Client: The target is a DUF3958 family protein from Carnobacterium, possibly just one domain of it: MINKTVEEATYELRQITEQLDDNRRAFTEHYRKKDDVSVIFQEVTQSFHEDKEIWKEGEMRYKSDSIFDEVSSCQSKFWNQYEDDLDELEREHSDLYQKETDLMTEKKELLEKETTK

The starting binder is an antibody Fv: VH: DVQLQESGPSLVKPSQTLSLTCSVTGDSIIYKLWSWIRKFPGNRLEYMGYVMFEDDTFYNPSLKSRISITRDTSKNQYYLDLNSVTTEDTATYYCANLRRGYWGQGTLVTVSA VL: DIVLTQSPATLSVTPGNSVSLSCRASQSVTFFLHWYQQKSHESPRLLIKAASLLQSGIPSRFSGSGSGTDFTLSINSVETEDFGMYFCQQPLNKGLTFGGGTKLEIK

Modelled complex:
Amino acid sequence: MINKTVEEATYELRQITEQLDDNRRAFTEHYRKKDDVSVIFQEVTQSFHEDKEIWKEGEMRYKSDSIFDEVSSCQSKFWNQYEDDLDELEREHSDLYQKETDLMTEKKELLEKETTK
Amino acid sequence: DVQLQESGPSLVKPSQTLSLTCSVTGDSIIYKLWSWIRKFPGNRLEYMGYVMFEDDTFYNPSLKSRISITRDTSKNQYYLDLNSVTTEDTATYYCANLRRGYWGQGTLVTVSA
Amino acid sequence: DIVLTQSPATLSVTPGNSVSLSCRASQSVTFFLHWYQQKSHESPRLLIKAASLLQSGIPSRFSGSGSGTDFTLSINSVETEDFGMYFCQQPLNKGLTFGGGTKLEIK
């Protein structure tokens, strides 16, 4: 017969709030990572273009092209994973937001029951 | 399901401010990037700008002195203000999250005397 | 700012034939290039994200390729529902922009 108390609902809301704070921090770090990595790949790409002016043919040209192909592959894998991770952070936020909303409604109803006693 | 809905006037006089609202339902706007795009007669799209996390904004340089994009996370809405409009601002205006491919249905705004 | 140049401006095709649409960026966008379709009286629809990631619900006759500055949208065996406008778009960084569009029309 005994249902969840206002104190129990309040505790659960604190847990959700902490998870929302962790999720917010993860978004901040994720966007910072994008900015940092973008600069690195831009600098590497520029360096490759400068290498083409120095090593126009021969073994050094071939090695430079091969290295750039590997960097390009790494870049593609990184950005694909970056997008997948962002999708997951957004999904986590949506789930936590819904849980918070449901608990707030439940707590409001519990408080109303207590004040009418 | 996430839904976006534009609202605002369909007719604005030259030199006035065009103000539009995008209402988002089915998801929170807090951590996502939210854009305004317009389609001119002749079917060209122009990216106008965005507002995102911590109220960071970007505005198309061609509009920078006239445009403002803001949000109200408590209402789950974001807004477009375009100042000093001319007939060249006649277009269908869309709100969108381009990364997720969510678009409103669009609202035609005509600028005429 | 990054300018996206699409070519051709108009492409006439008989249904059943294949086409390729070009998008060129004025500076590298790495793999951050999206493709949109817009049919008459509809909102734009995201076809391809990040140069080559076909979106859910989009027919497999659509494909994307490219990186850096040169990108291609390919449509194998064009169907009548494919006619309309196609836009490339670079997202999020370095001044978000759309290309000028390619109109795909029946020959």

Where is the site?

Consultant: On the target's helices, including Arg24 to Gln46 and Gln75 to Tyr97. Numbering runs sequentially along each chain, without an antibody scheme. Every structure and outcome here is a computed prediction, not an experimental measurement.

Client: What happens with heavy-chain D27Y and F53W plus light-chain K49G?

Consultant: The starting antibody has no reliable placement, so the old residues have no known partners. Predicted binding is weaker. The placement stays uncertain, leaving no contacts to explain why.

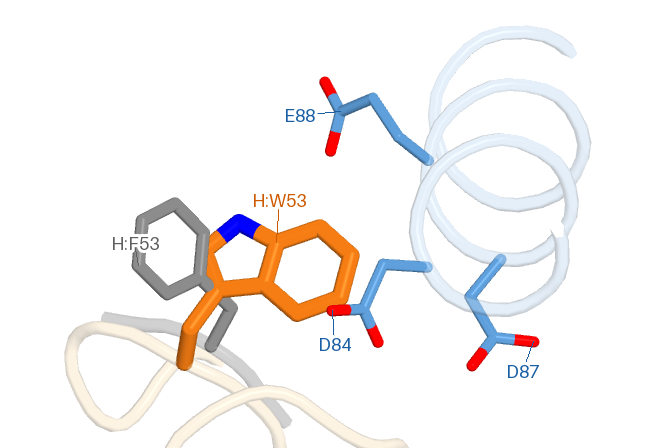
Heavy-chain F53W near target Asp84, Asp87 and Glu88, with the old binder overlaid on the new pose and the old side chain gray, the new orange and target residues blue. Throughout, dashed lines are the polar contacts of just the one model drawn; the text counts only contacts that most of the models share.

Client: And heavy-chain R100N alone, in CDR-H3?

Consultant: This arginine's partners are equally unclear. The substitution is expected to reduce affinity. It removes a positive charge, but without a dependable pose I can't say that is the cause.

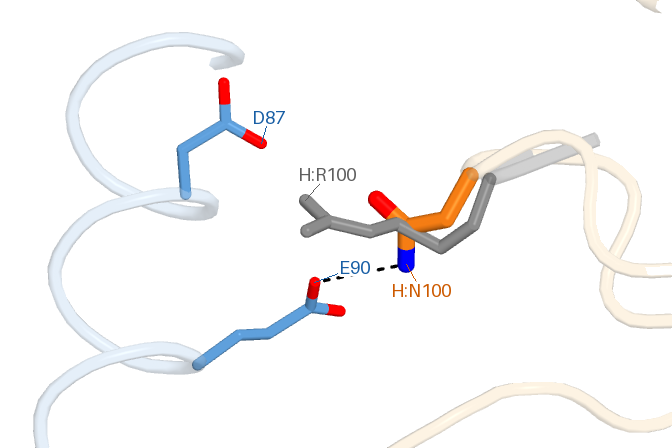
Heavy-chain R100N with target Asp87 and Glu90.

Client: How about heavy-chain I30T with M52L?

Consultant: These sit in CDR-H1 and CDR-H2, again without established contacts. The predicted effect is negative, and the complex is too uncertain to offer a reason. We keep the starting sequence.

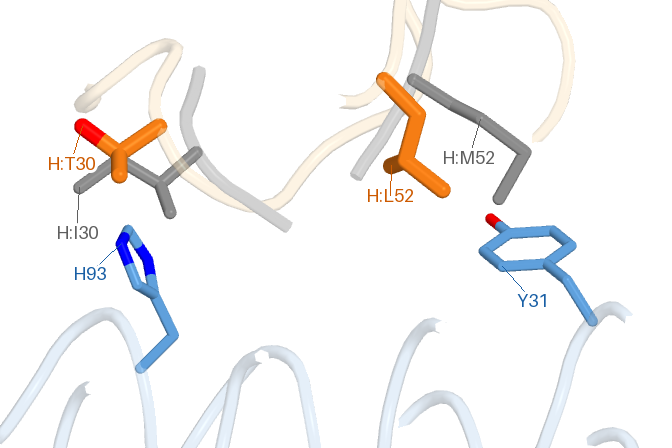
Heavy-chain M52L and I30T with target Tyr31 and His93, the old binder overlaid on the new pose.

Client: What does heavy-chain Y31G do?

Consultant: It removes a large CDR-H1 ring with no assignable partner. Predicted binding is stronger, and this becomes the working design. The antibody now settles into place, with Gly31 just grazing target Phe27, Glu90 and His93. I infer that the tyrosine obstructs a close approach.

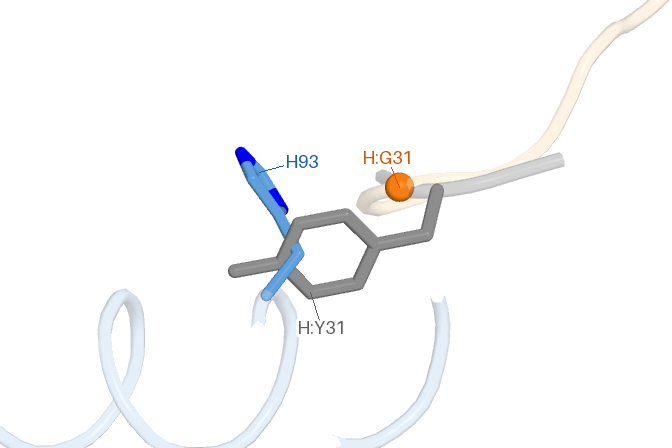
Heavy-chain Y31G with target His93.

Client: From there, what about heavy-chain I30T with M52F?

Consultant: Ile30 rests against target His93 and Tyr97, and Met52 against target Phe27 and Tyr31. The pair is expected to enhance affinity, so both stay. Thr30 keeps that packing and adds a hydrogen bond to His93, while Phe52 offers a ring to the same aromatic pair. Heavy-chain Asp55 also gains a salt bridge to target Arg24. Either substitution could be responsible.

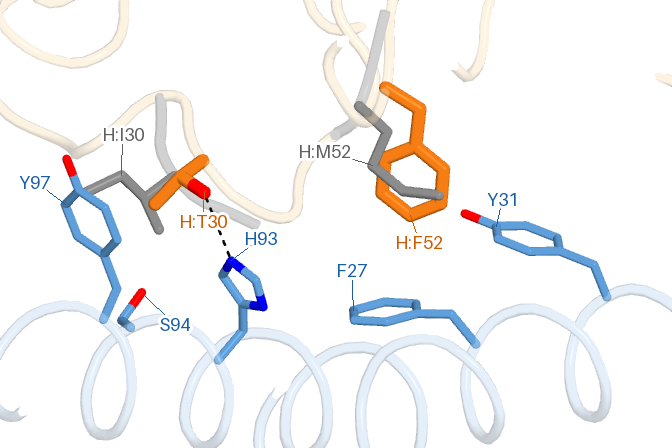
Heavy-chain I30T and M52F with target Phe27, Tyr31, His93, Ser94 and Tyr97.

Client: What about light-chain S28N and F31I, in CDR-L1?

Consultant: Ser28 lies against target Gln42, and Phe31 against target Gln75. The predicted effect is positive, and both join the working design. Asn28 hydrogen-bonds to Gln42, with backbone atoms involved on both sides, and to target Thr45. Ile31 still meets Gln75, which gains a hydrogen bond from light-chain Thr30. An amide plausibly suits this polar patch, though the credit can't be divided.

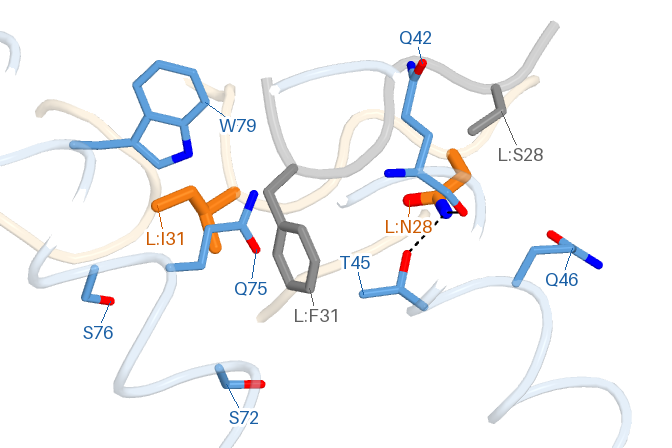
Light-chain F31I and S28N with target Gln42, Thr45, Gln46, Gln75 and nearby residues.

Client: Suppose we combine heavy-chain R100H with light-chain Q55L?

Consultant: Arg100 forms salt bridges with target Asp87 and Glu90, while Gln55 has no lasting target contact. Predicted binding is about the same, so the working design stands. His100 packs against Glu90 and hydrogen-bonds to it, perhaps making up for the lost salt bridges. Leu55 stays out of the interface.

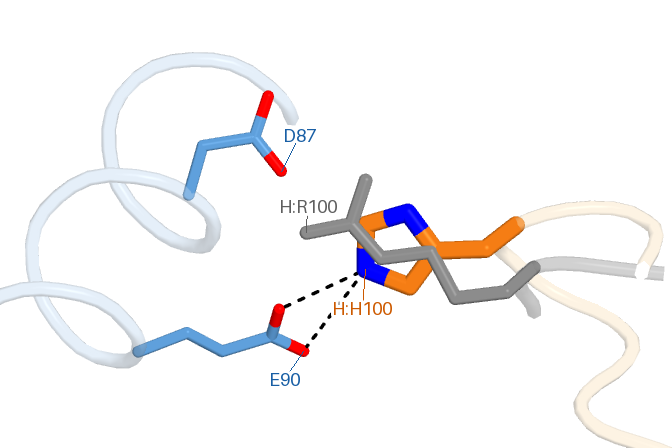
Heavy-chain R100H with target Asp87 and Glu90.

Client: And heavy-chain R100H with heavy-chain L33Q?

Consultant: Arg100 starts with the same salt bridges, and Leu33 only brushes target Tyr31. This design is expected to reduce affinity sharply. The antibody shifts, Gln33 makes no steady contact, and His100 merely skims target Asp87. Since histidine is tolerated in the previous design, I suspect Gln33 or the combination.

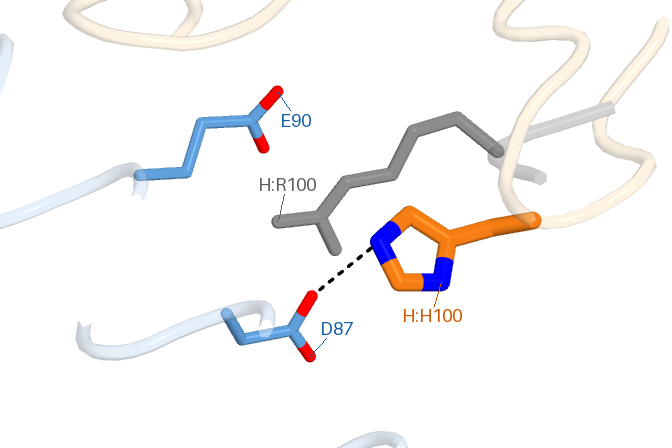
Heavy-chain R100H, from the design with L33Q, beside target Asp87 and Glu90.

Client: How does heavy-chain D55W fare with light-chain N28Q?

Consultant: Asp55 pairs with target Arg24, and Asn28 bonds to target Gln42 and Thr45. Predicted binding is weaker. Trp55 lies against Arg24 but cannot form the salt bridge. The longer Gln28 keeps a backbone bond to Gln42 and reaches target Gln46, but only packs against Thr45. Light-chain Ile31 also leaves target Gln75. Lost charge pairing, altered reach or both may be the cost.

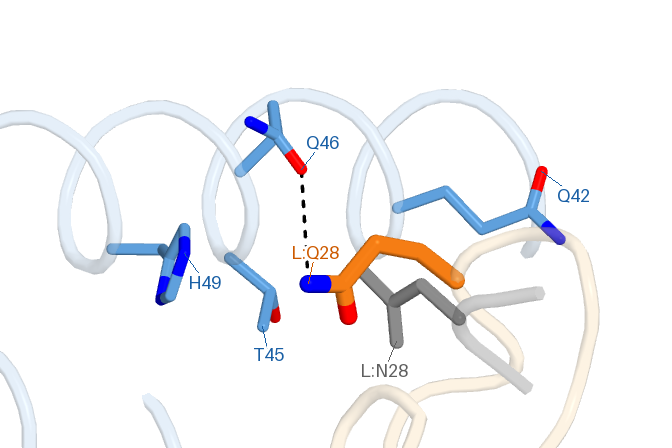
Light-chain N28Q with target Gln42, Thr45, Gln46 and His49.

Client: What of heavy-chain G31I and F52R?

Consultant: Gly31 sits lightly against target Phe27, Glu90 and His93, and Phe52 packs against target Phe27 and Tyr31. The predicted effect is strongly negative, and no reliable pose remains. Isoleucine may crowd the approach, and arginine may suit the aromatic patch poorly.

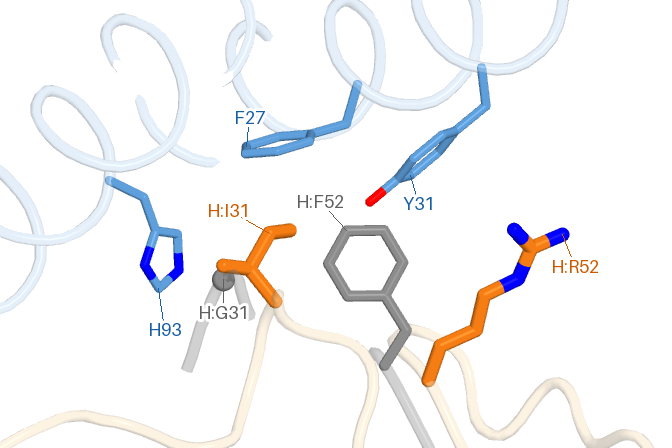
Heavy-chain G31I and F52R with target Phe27, Tyr31 and His93.

Client: And light-chain F32R with L53Y?

Consultant: Phe32 packs against target Lys34 and Trp79, while Leu53 hardly reaches target Asn80. Together they are expected to reduce affinity. Arg32 still meets Trp79 but puts a positive charge beside Lys34, a likely source of repulsion. Tyr53 remains peripheral. Light-chain Asn28 gains packing against target Gln42, but light-chain Thr30 loses its bond to target Gln75.

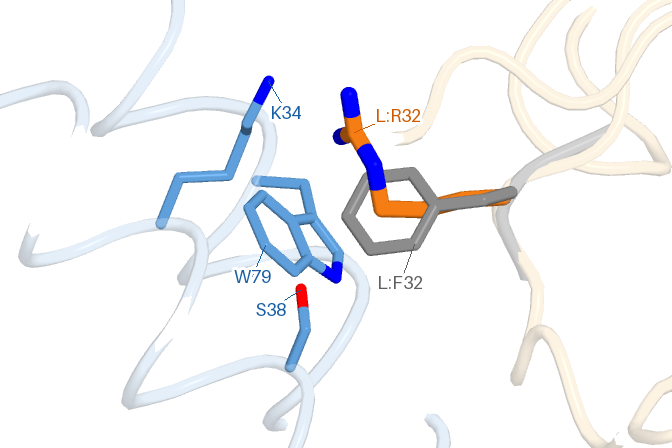
Light-chain F32R with target Lys34, Ser38 and Trp79.

Client: What about heavy-chain T30Q and G31V with light-chain I31V?

Consultant: Thr30 bonds to target His93 and packs against it and Tyr97, Gly31 makes its glancing contacts, and Ile31 touches target Gln75. Predicted binding is much weaker. Gln30 keeps His93 but loses Tyr97. Heavy-chain Val31 presses against target Phe27 and His93, and heavy-chain Phe53 comes off His93. Light-chain Val31 loses its contact, and the light-chain hydrogen bonds to target Thr45 and Gln75 disappear. Crowding at heavy-chain position 31 could contribute, but it isn't tested alone.

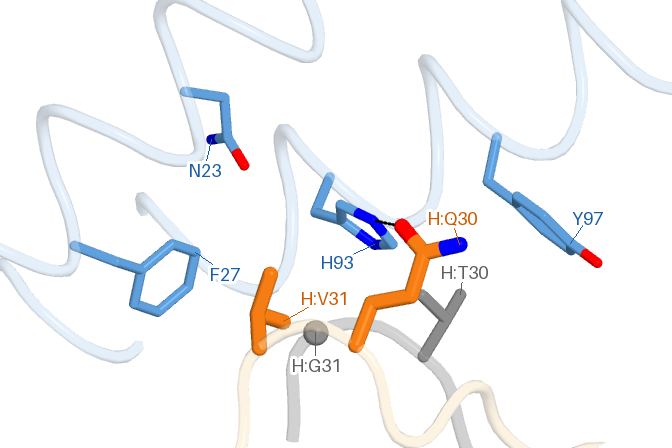
Heavy-chain T30Q and G31V with target Asn23, Phe27, His93 and Tyr97.

Client: How about heavy-chain D55Y and R99S with light-chain I31D?

Consultant: Asp55 pairs with target Arg24, and Ile31 rests on target Gln75. Arg99 forms salt bridges with target Glu83, Asp87 and Glu90 and lies against Leu86. The predicted effect is heavily negative, and the antibody's position becomes uncertain. Removing charge partners from two patches is a plausible reason, though Asp31 may matter too.

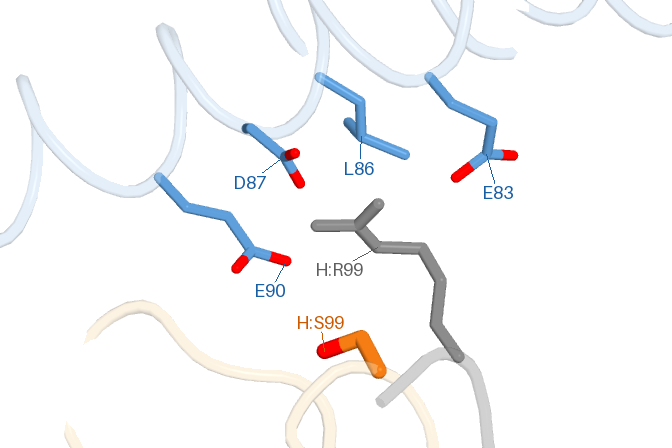
Heavy-chain R99S with target Glu83, Leu86, Asp87 and Glu90, the variant overlaid on the earlier pose.

Client: What if heavy-chain L33Q and R100H come with light-chain P91N?

Consultant: Leu33 brushes target Tyr31, Arg100 pairs with target Asp87 and Glu90, and Pro91, in CDR-L3, only grazes target Lys34. This design is expected to enhance affinity, and all three enter the working design. Asn91 hydrogen-bonds to Lys34 through its backbone, His100 bonds to Glu90, and Gln33 lightly touches Tyr31. Light-chain Asn28 gains packing against target Gln42, while light-chain Thr30 loses its bond to target Gln75.

P91N is the only difference from the earlier L33Q and R100H design, so it accounts for the reversal in this background. Removing proline may free the loop to meet Lys34.

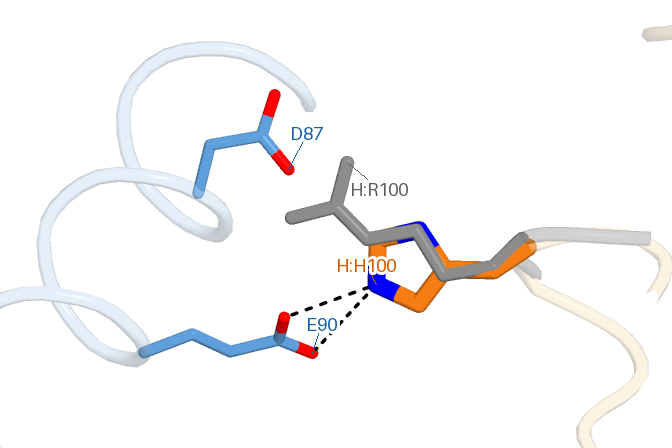
Heavy-chain R100H, from the design with L33Q and light-chain P91N, beside target Asp87 and Glu90.

Client: And light-chain F32P alone?

Consultant: Phe32 still lies against target Lys34 and Trp79. With proline, predicted binding is weaker. Pro32 touches only Trp79, and light-chain Leu92 loses its backbone hydrogen bond to Lys34. The phenyl ring probably helps hold that lysine in place for CDR-L3.

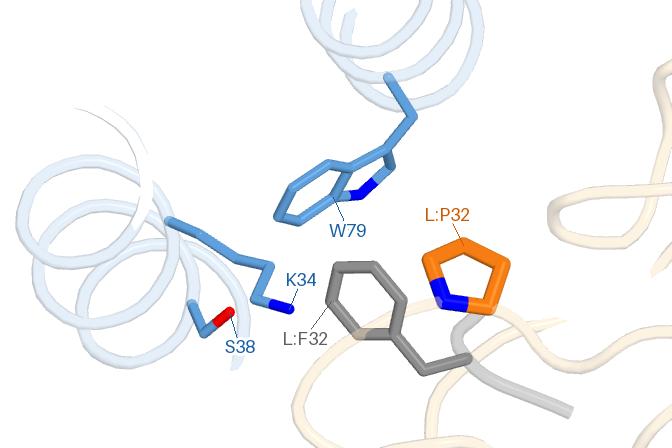
Light-chain F32P with target Lys34, Ser38 and Trp79.

Client: What happens with heavy-chain G31A, D56E and R99G?

Consultant: Gly31 skims target Phe27, Glu90 and His93, and Asp56 just reaches target Arg24. Arg99 has its salt bridges, its packing against target Leu86 and a hydrogen bond to the Glu83 backbone. The set is expected to reduce affinity greatly. Gly99 and Glu56 make no steady contacts, Ala31 packs against Phe27 and His93, and heavy-chain Asp55 loses its salt bridge. Heavy-chain Lys32 gains one with Glu90, apparently too little compensation. Losing Arg99 is my main suspect, though it isn't isolated.

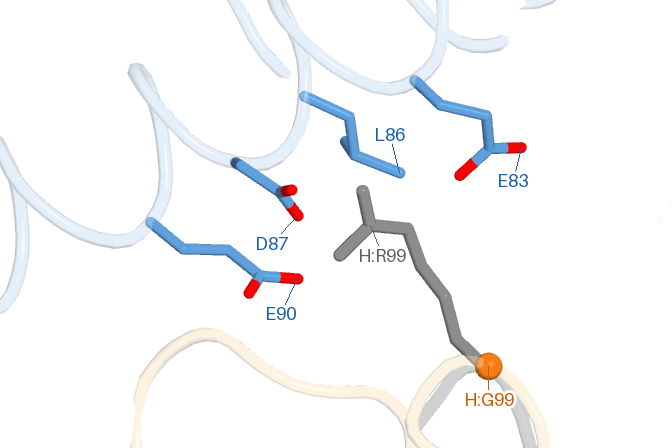
Heavy-chain R99G with target Glu83, Leu86, Asp87 and Glu90.

Client: Which design is best overall?

Consultant: The one carrying heavy-chain I30T, Y31G, L33Q, M52F and R100H with light-chain S28N, F31I and P91N. Its predicted binding is far stronger than the start's, and its interface is confidently modelled.

Its sequence is: VH: DVQLQESGPSLVKPSQTLSLTCSVTGDSITGKQWSWIRKFPGNRLEYMGYVFFEDDTFYNPSLKSRISITRDTSKNQYYLDLNSVTTEDTATYYCANLRHGYWGQGTLVTVSA VL: DIVLTQSPATLSVTPGNSVSLSCRASQNVTIFLHWYQQKSHESPRLLIKAASLLQSGIPSRFSGSGSGTDFTLSINSVETEDFGMYFCQQNLNKGLTFGGGTKLEIK

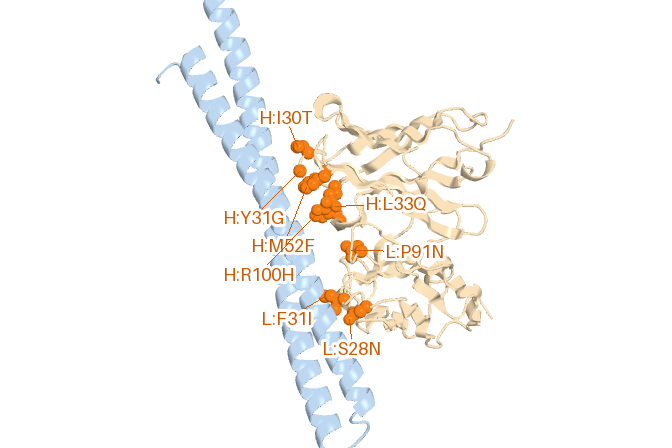
The final complex, target pale blue and binder pale orange, with side chains that differ from the start as orange spheres.

Client: So what does this target want from a binder?

Consultant: The predictions favor a heavy chain with room at position 31, where glycine allows a close approach, and a small polar Thr30 at target His93. Aromatic Phe52 and Phe53 cover the patch around target Phe27. Charges should be complementary: Arg99 faces target Glu83, Asp87 and Glu90, and Asp55 faces target Arg24. Position 100 can take arginine or histidine, depending on the other substitutions.

On the light chain, they favor an amide, Asn28, at target Gln42, hydrophobic Ile31 and Phe32 against target Trp79, and Lys49 paired with target Glu83. The backbones of Asn91 and Leu92 hold target Lys34.

Avoid bulk at heavy-chain 31, loss of heavy-chain Arg99 or Asp55, and proline or positive charge at light-chain 32. Heavy-chain Gln33 with His100 is favored only alongside light-chain Asn91. Most of these preferences come from combined substitutions, so they remain inferences.